The target is a DUF473 domain-containing protein from the TACK group.

Target sequence: MRMEEYKIAVVISSGRAVISLLRYLSPLTSERIAMSLPLEGIVVNAGNAIYISLDIEGTLEGVTNQLKAGEVGMNVERKMMIIALRNIKLDFRATRLGIVREGLEVISAAKTGEKARIERI

Starting minibinder: MRLRLLNSKGGRRVLAALFRFRDERGRRVYLHILAKREGDRVRATFNLFIFENGELVEIKSLRVTISPEEFARIVRELRARE

Here is the predicted structure of the unmutated complex.
Amino acid sequence: MRMEEYKIAVVISSGRAVISLLRYLSPLTSERIAMSLPLEGIVVNAGNAIYISLDIEGTLEGVTNQLKAGEVGMNVERKMMIIALRNIKLDFRATRLGIVREGLEVISAAKTGEKARIERI
Amino acid sequence: MRLRLLNSKGGRRVLAALFRFRDERGRRVYLHILAKREGDRVRATFNLFIFENGELVEIKSLRVTISPEEFARIVRELRARE
Repeated sequence: MRMEEYKIAVVISSGRAVISLLRYLSPLTSERIAMSLPLEGIVVNAGNAIYISLDIEGTLEGVTNQLKAGEVGMNVERKMMIIALRNIKLDFRATRLGIVREGLEVISAAKTGEKARIERI
Repeated sequence: MRLRLLNSKGGRRVLAALFRFRDERGRRVYLHILAKREGDRVRATFNLFIFENGELVEIKSLRVTISPEEFARIVRELRARE
């Protein structure tokens, strides 16, 4: 197997979170994200999840309508990365991307409207 | 309200904006805009996040391709209403 995962950082004013994009969940989307970094996005903190705009043409794969705390998904049509802070049910189909390895507490404090920088590690 | 130019590979071609409103029912609403200029058109994604009692209850989305002039007018109108 080539790469099993890509490690990325989501950097906000208060620190950073580390996310593993897992190829077995989303081989096309995780690779496209990794190859397009660095990117910047705008945060919406919904309380149960962090949404970050993501200017990437993703693919609907590894489909789910729910995420467990610490799991990361993408709303492909709306171009939003989703970081679950709690177990959530989604009103849409999402591509599973991976999991937060570090800094879930940090990203949970992100403020709506602030810029997030997304980088490959 | 914040208007931000976001870097993408190859230069500054992406505009992101976040506007904050209350709707007719008094609910907190965030309008997220991600827009990219492609030639003489702007491709824009509008995501409306609707909150009730501090909880996200709905996301409405609109994706459009419009002229840069129309896009600029929409943004000016949104800024005037915020």

All structures and changes in binding described here are predictions, not measurements.

Could you tell me whether L34K with S61M improves the affinity of the starting design, our first template? Binder L34 rests against target D55 and K79, and binder S61 hydrogen-bonds to target R78. No, predicted affinity drops. K34 forms a salt bridge with D55 and M61 touches target E77 and R78, but these apparently cannot replace the leucine's packing and the serine's hydrogen bond.

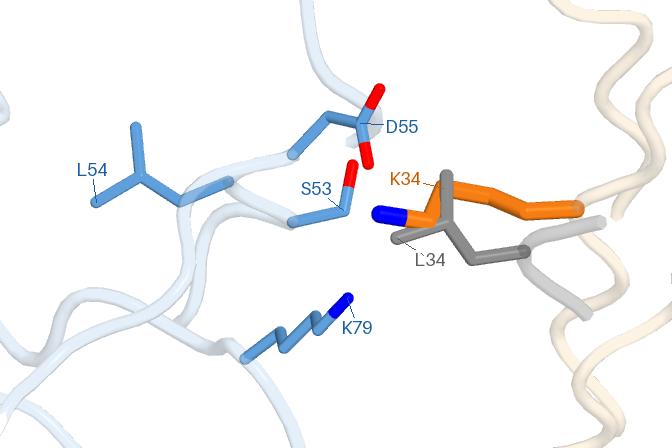
L34K beside target S53, L54, D55 and K79, with the old side chain gray, the new one orange and target residues blue. In every panel, a dashed line is a polar contact in that particular model; the discussion ignores those that don't recur across predictions.

Is binding lost with F49L and L56F? Binder F49 lies against target V44, Y51 and M80, and binder L56 against target A46 and Y51. Yes, predicted binding declines sharply. The complex cannot be modelled with confidence, so one can only suspect that this hydrophobic patch is sensitive to side-chain shape.

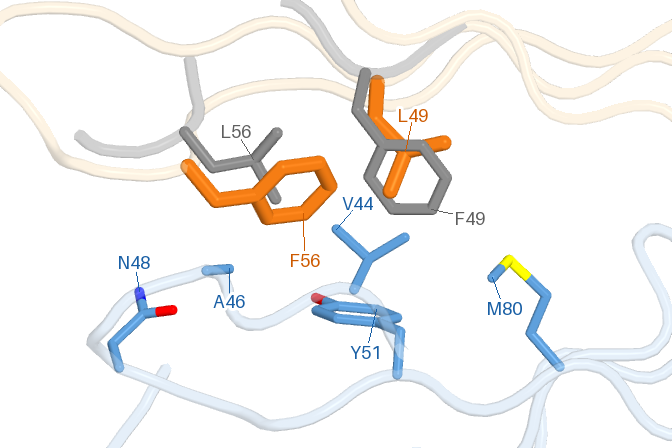
L56F and F49L with target V44, A46, N48, Y51 and M80.

Choose one label for N7Y with L18I: beneficial, detrimental or neutral. Binder N7 makes a backbone hydrogen bond with target E40, and binder L18 touches target T112. Neutral, by prediction. Y7 meets target L39 and hydrogen-bonds to target D55, while I18 shifts to target I42 and G113. The new contacts seem worth about as much as the old.

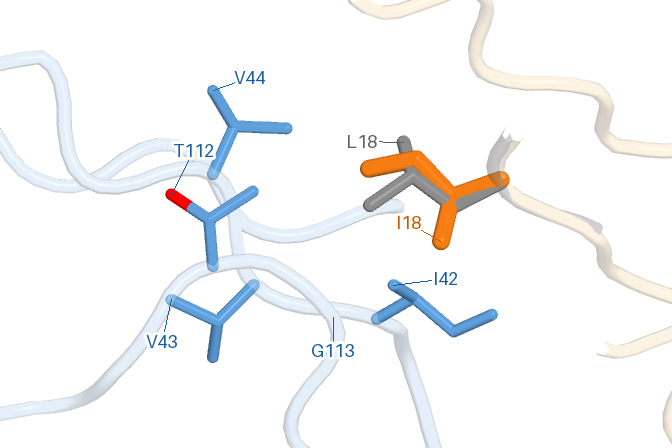
L18I with target I42, V43, V44, T112 and G113.

Does the L6F and N47Y variant retain, exceed or fall short of the template's binding? Binder L6 nestles against target E40, G41, I42 and K115, and binder N47 hydrogen-bonds to the backbone of target R78. It is predicted to fall far short. No reliable pose emerges; either ring may be too bulky for its site.

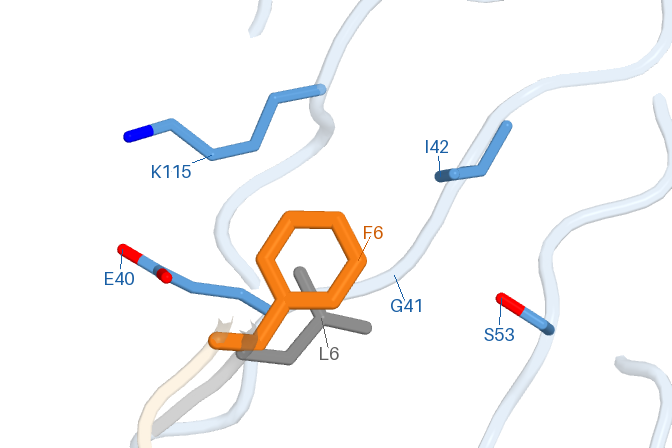
L6F with target E40, G41, I42, S53 and K115.

Claim: K9Q with L34R makes a better binder than the template. Agree or disagree? Binder K9 only grazes target M35, while binder L34 contacts target D55 and K79. Disagree; it is expected to bind worse. Q9 makes only glancing contacts. R34 hydrogen-bonds to target S53 but leaves K79, and binder N47 loses its backbone bond to target R78. A positive charge may sit poorly so near the target's lysine.

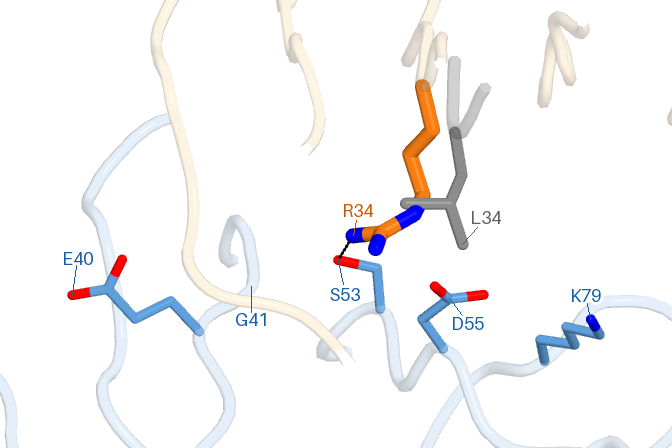
L34R with target E40, G41, S53, D55 and K79.

Do T45I and S61T improve affinity? Binder T45 and S61 both lean on target R78, and S61 also hydrogen-bonds to it. Yes, predicted affinity improves, and this variant becomes the template. I45 lies against target K79, T61 keeps the hydrogen bond, and binder R63 gains one to the backbone of target E77. Both new residues are beta-branched, which suits strands, and they may add packing while preserving the polar link.

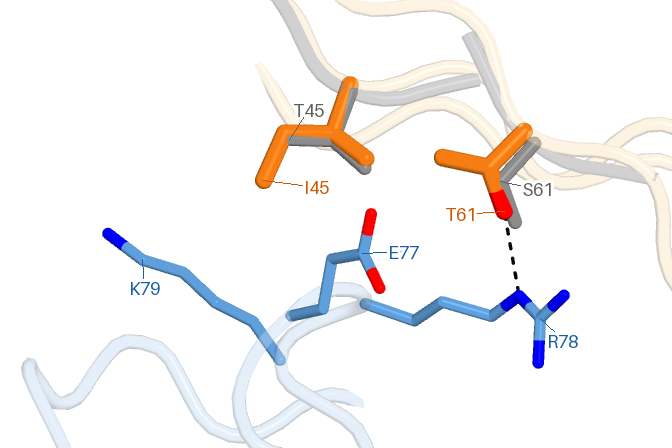
T45I and S61T with target E77, R78 and K79.

Is binding lost with N7Y and A17G? Binder N7 has its backbone hydrogen bond with target E40, and binder A17 has no lasting contact. No, the prediction is a gain, and both mutations join the template. Y7 touches target L39 and hydrogen-bonds to target D55, while G17 just brushes target I42. Binder L18 now reaches target G113, and binder R20 bonds to the backbone of target T112. Since N7Y brought no gain alongside L18I, the glycine may help by letting its strand settle.

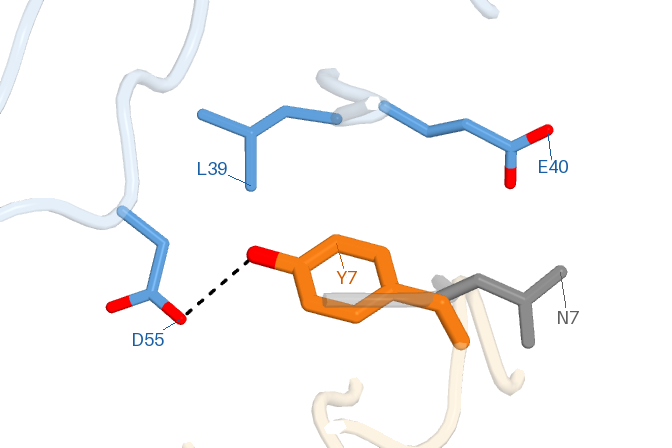
N7Y with target L39, E40 and D55.

Is Y7H with N47P beneficial, detrimental or neutral? Binder Y7 contacts target L39 and D55, and binder N47 bonds to the backbone of target R78. Strongly detrimental, the prediction says. H7 makes a backbone hydrogen bond with target E40, but P47 hardly reaches target M80 and loses the R78 bond. Proline also lacks the backbone NH used in strand pairing, making it the likelier cause.

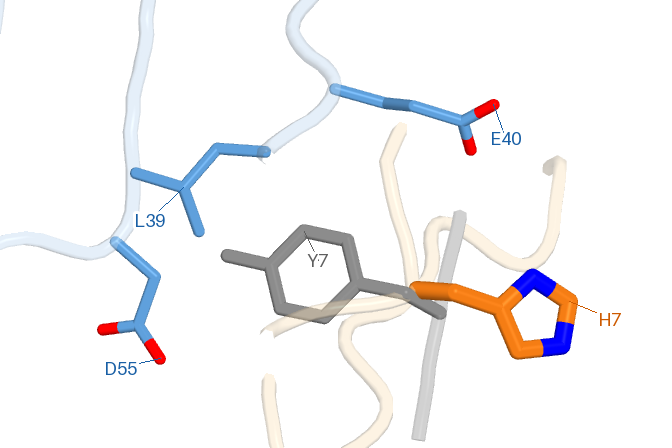
Y7H with target L39, E40 and D55.

Determine whether Y7N with F21L retains, exceeds or falls short of the template's binding. Binder Y7 touches target L39 and D55; binder F21 has no persistent contact. It retains it, as modelled. N7 only skims target P38, L39 and E40, and L21 stays off the interface, suggesting that the tyrosine's contacts are dispensable.

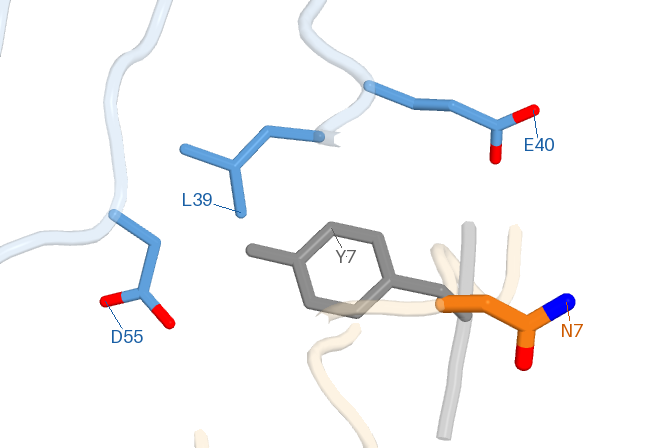
Y7N with target L39, E40 and D55.

Claim: Y7N with S8G binds better than the template. Agree or disagree? Binder Y7 again starts against target L39 and D55, and binder S8 holds no regular contact. Disagree; predicted binding is about equal. N7 pairs backbone to backbone with target E40, and G8 makes only faint contacts. Main-chain bonding may make up for the missing ring.

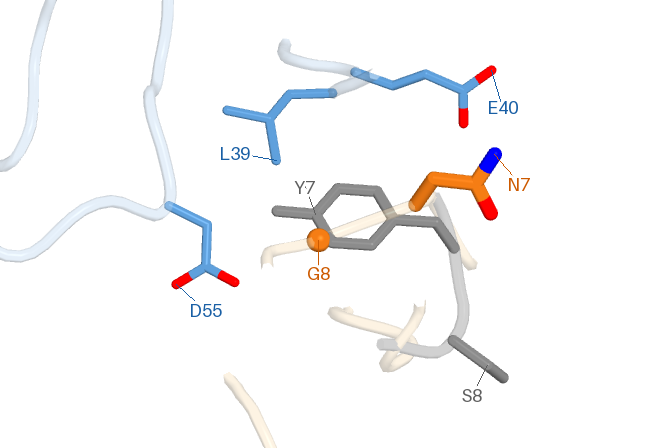
Y7N and S8G with target L39, E40 and D55.

Would you tell me whether N47Q with F49M improves affinity? Binder N47 bonds to the backbone of target R78, and binder F49 covers target V44, Y51 and M80. No, predicted affinity drops steeply. Q47 keeps the bond and touches M80, but M49 loses M80, and binder I59 slips off Y51. A flexible methionine may fill this patch less well than a flat ring, though the longer glutamine could also be responsible.

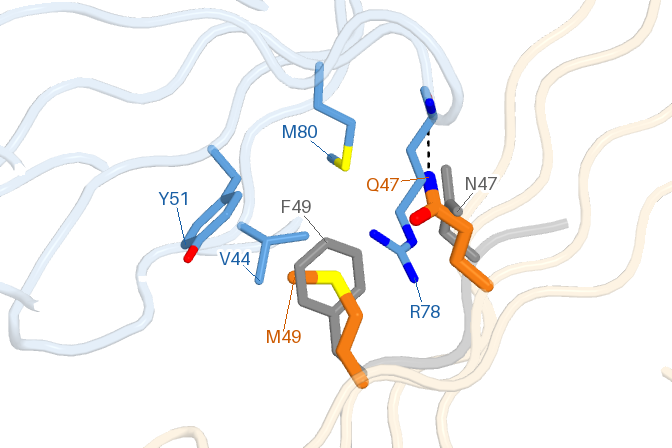
F49M and N47Q with target V44, Y51, R78 and M80.

Is binding lost with K9P and H32T? Binder K9 hydrogen-bonds to the backbone of target S36, while binder H32 touches target I42, S53 and M80 and hydrogen-bonds to S53. No, binding is predicted to rise, and this variant becomes the template. P9 sits against target S36 and L39, and the smaller T32 keeps the S53 bond. Binder L6 gains target G41 and I42, and binder Y7 trades its bond to target D55 for backbone pairing with target E40. Together the mutations may let the first strand lie closer.

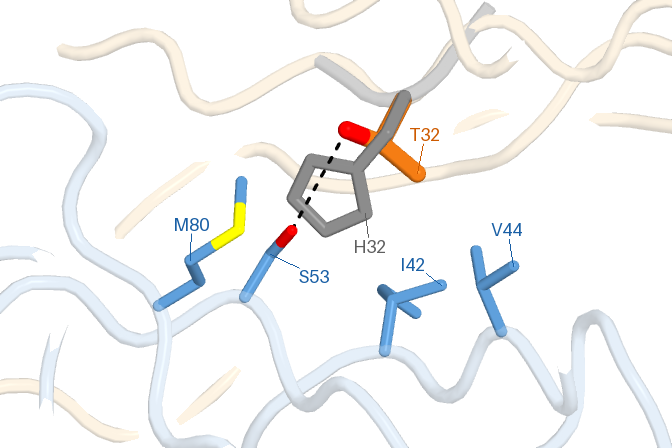
H32T with target I42, V44, S53 and M80.

Choose a label for S8M with L34A: beneficial, detrimental or neutral. In this template binder S8 hydrogen-bonds to target D55, and binder L34 fits against target S53, L54 and K79. Detrimental, by a large predicted margin. M8 turns to target L39, A34 loses hold of the target, and binder T32 loses its S53 bond. The pair probably removes a polar anchor and leaves a gap beside it.

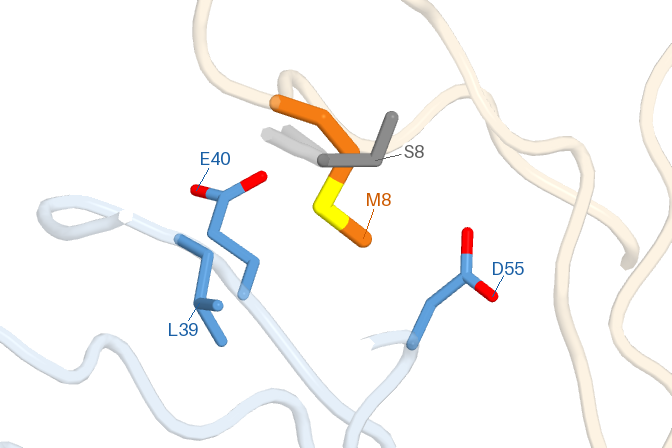
S8M with target L39, E40 and D55.

Does the L18R and L34Y variant retain, exceed or fall short of the template's binding? Binder L18 touches target I42, T112 and G113, and binder L34 touches target S53, L54 and K79. It falls far short in the prediction. With no trustworthy pose the cause is uncertain, but a charge and a broad ring may be poor fits where leucines sat.

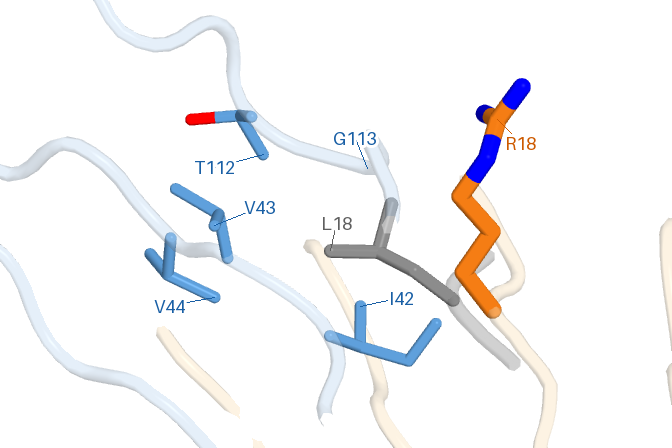
L18R with target I42, V43, V44, T112 and G113.

Claim: V14G with K36R makes a better binder. Agree or disagree? Binder V14 and K36 both lie against target D55, the lysine forming a salt bridge. Disagree; it is predicted to bind worse. R36 keeps the bridge, but G14 no longer holds the target, and binder L6 and Y7 lose some contacts. Charge pairing alone seems insufficient without the packing around it.

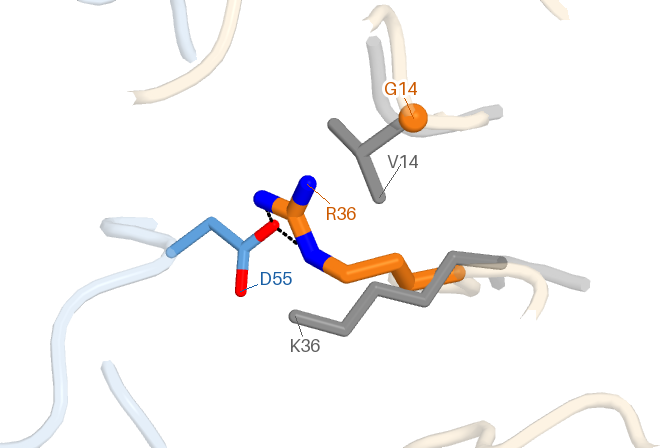
K36R and V14G with target D55.

Do A16P and I45V improve affinity? Binder A16 touches target I42, and binder I45 rests on target R78. No, computed affinity drops. P16 still meets I42, but the shorter V45 scarcely reaches target R78 and K79, and binder L6 loses much of its packing. Lost reach, a strand distorted by proline, or both could explain it.

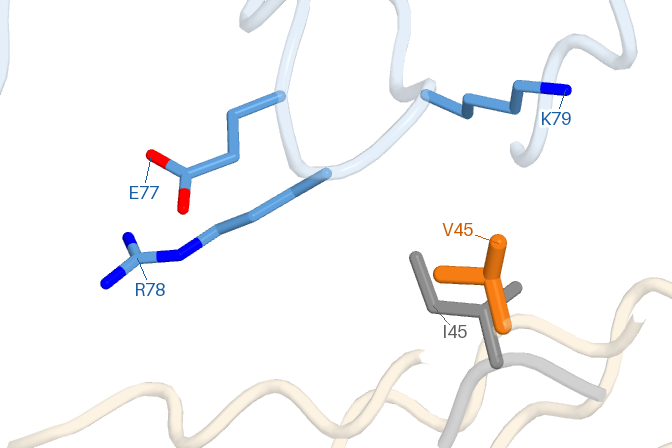
I45V with target E77, R78 and K79.

Is binding lost with L6N and G17R? Binder L6 lies against target E40, G41, I42 and K115, while binder G17 just brushes I42. Yes, predicted binding declines. Neither new residue keeps a contact, and binder Y7 loses its backbone pairing with E40. The leucine's nonpolar bulk probably helps hold this strand in place.

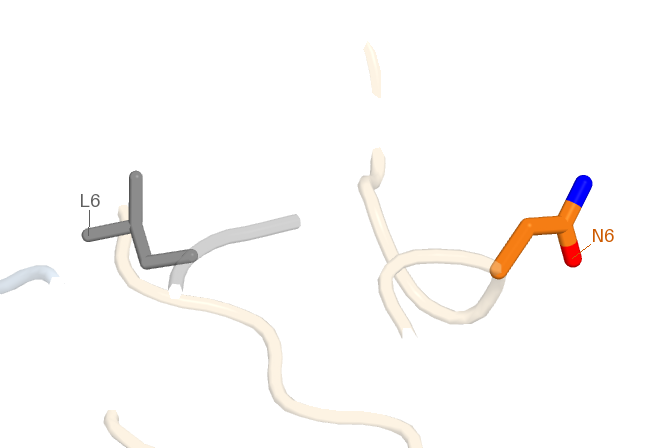
L6N with the old binder overlaid on the new pose and no target residue near enough to draw.

Is P9F with I59V beneficial, detrimental or neutral? Binder P9 touches target S36 and L39; binder I59 touches target Y51, R78 and M80 and makes a backbone hydrogen bond with R78. Detrimental, as predicted. F9 moves to target P38, and binder L6 and Y7 lose contacts. V59 keeps R78 but loses Y51 and M80, so packing appears to weaken at both sites.

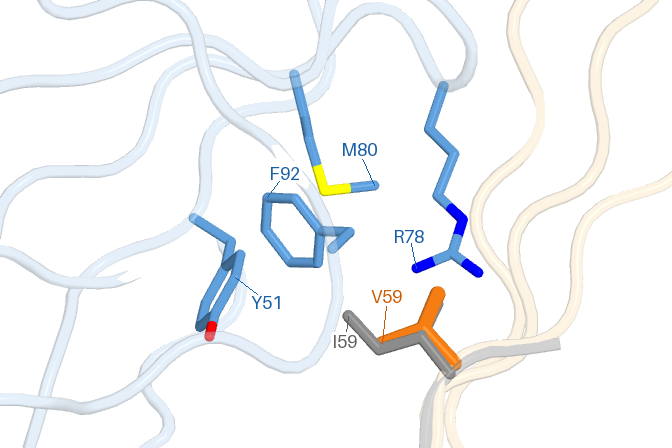
I59V with target Y51, R78, M80 and F92.

Determine whether L18Y with F49I retains, exceeds or falls short of the template's binding. Binder L18 contacts target I42, T112 and G113, and binder F49 contacts target V44, Y51 and M80. It is expected to fall far short. Y18 loses I42, I49 keeps only V44, and binder T32 loses its bond to target S53. Thinner hydrophobic coverage is the likely reason.

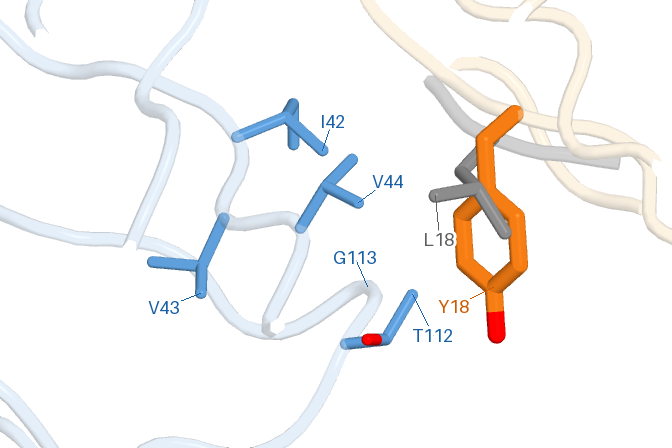
L18Y with target I42, V43, V44, T112 and G113.

The best design overall carries N7Y, K9P, A17G, H32T, T45I and S61T. It is predicted to bind far better than the start, with a confidently modelled interface.

Final minibinder: MRLRLLYSPGGRRVLAGLFRFRDERGRRVYLTILAKREGDRVRAIFNLFIFENGELVEIKTLRVTISPEEFARIVRELRARE

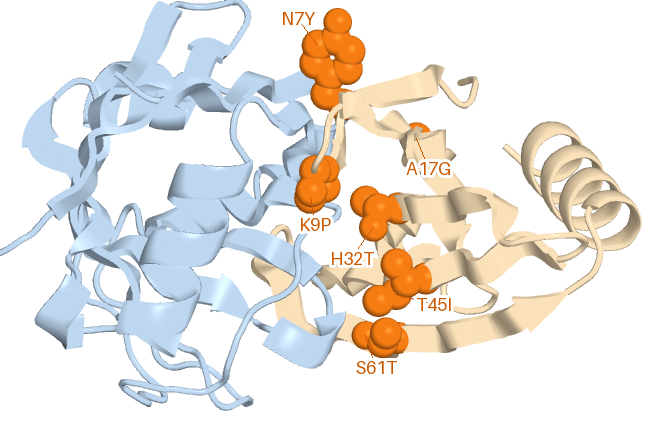
The whole final complex, with the target pale blue, the binder pale orange and side chains that differ from the start as orange spheres.

The predictions favor closely fitted hydrophobic side chains supported by hydrogen bonds, though the mutations come in pairs and individual roles remain inferences. On the binder, they favor phenylalanine at 49 over target V44, Y51 and M80, flanked by L56 and I59; leucine at 6 and leucine or isoleucine at 18 around target I42; and leucine at 34 beside target S53 and K79. Around target R78, they favor binder I45 for packing and N47 and T61 for hydrogen bonds. Binder T32 serves target S53, binder S8, V14 and K36 surround target D55, and binder P9 sits against target S36 and L39. Binder position 7 accepts tyrosine or asparagine, either of which can pair with target E40 through the backbone.

The predictions disfavor variants that replace binder F49, N47, L34 or L6, put arginine or tyrosine at 18, shorten the side chains at 14, 45 or 59, or place proline at 16 or 47. A new salt bridge at the cost of existing packing brings no predicted gain.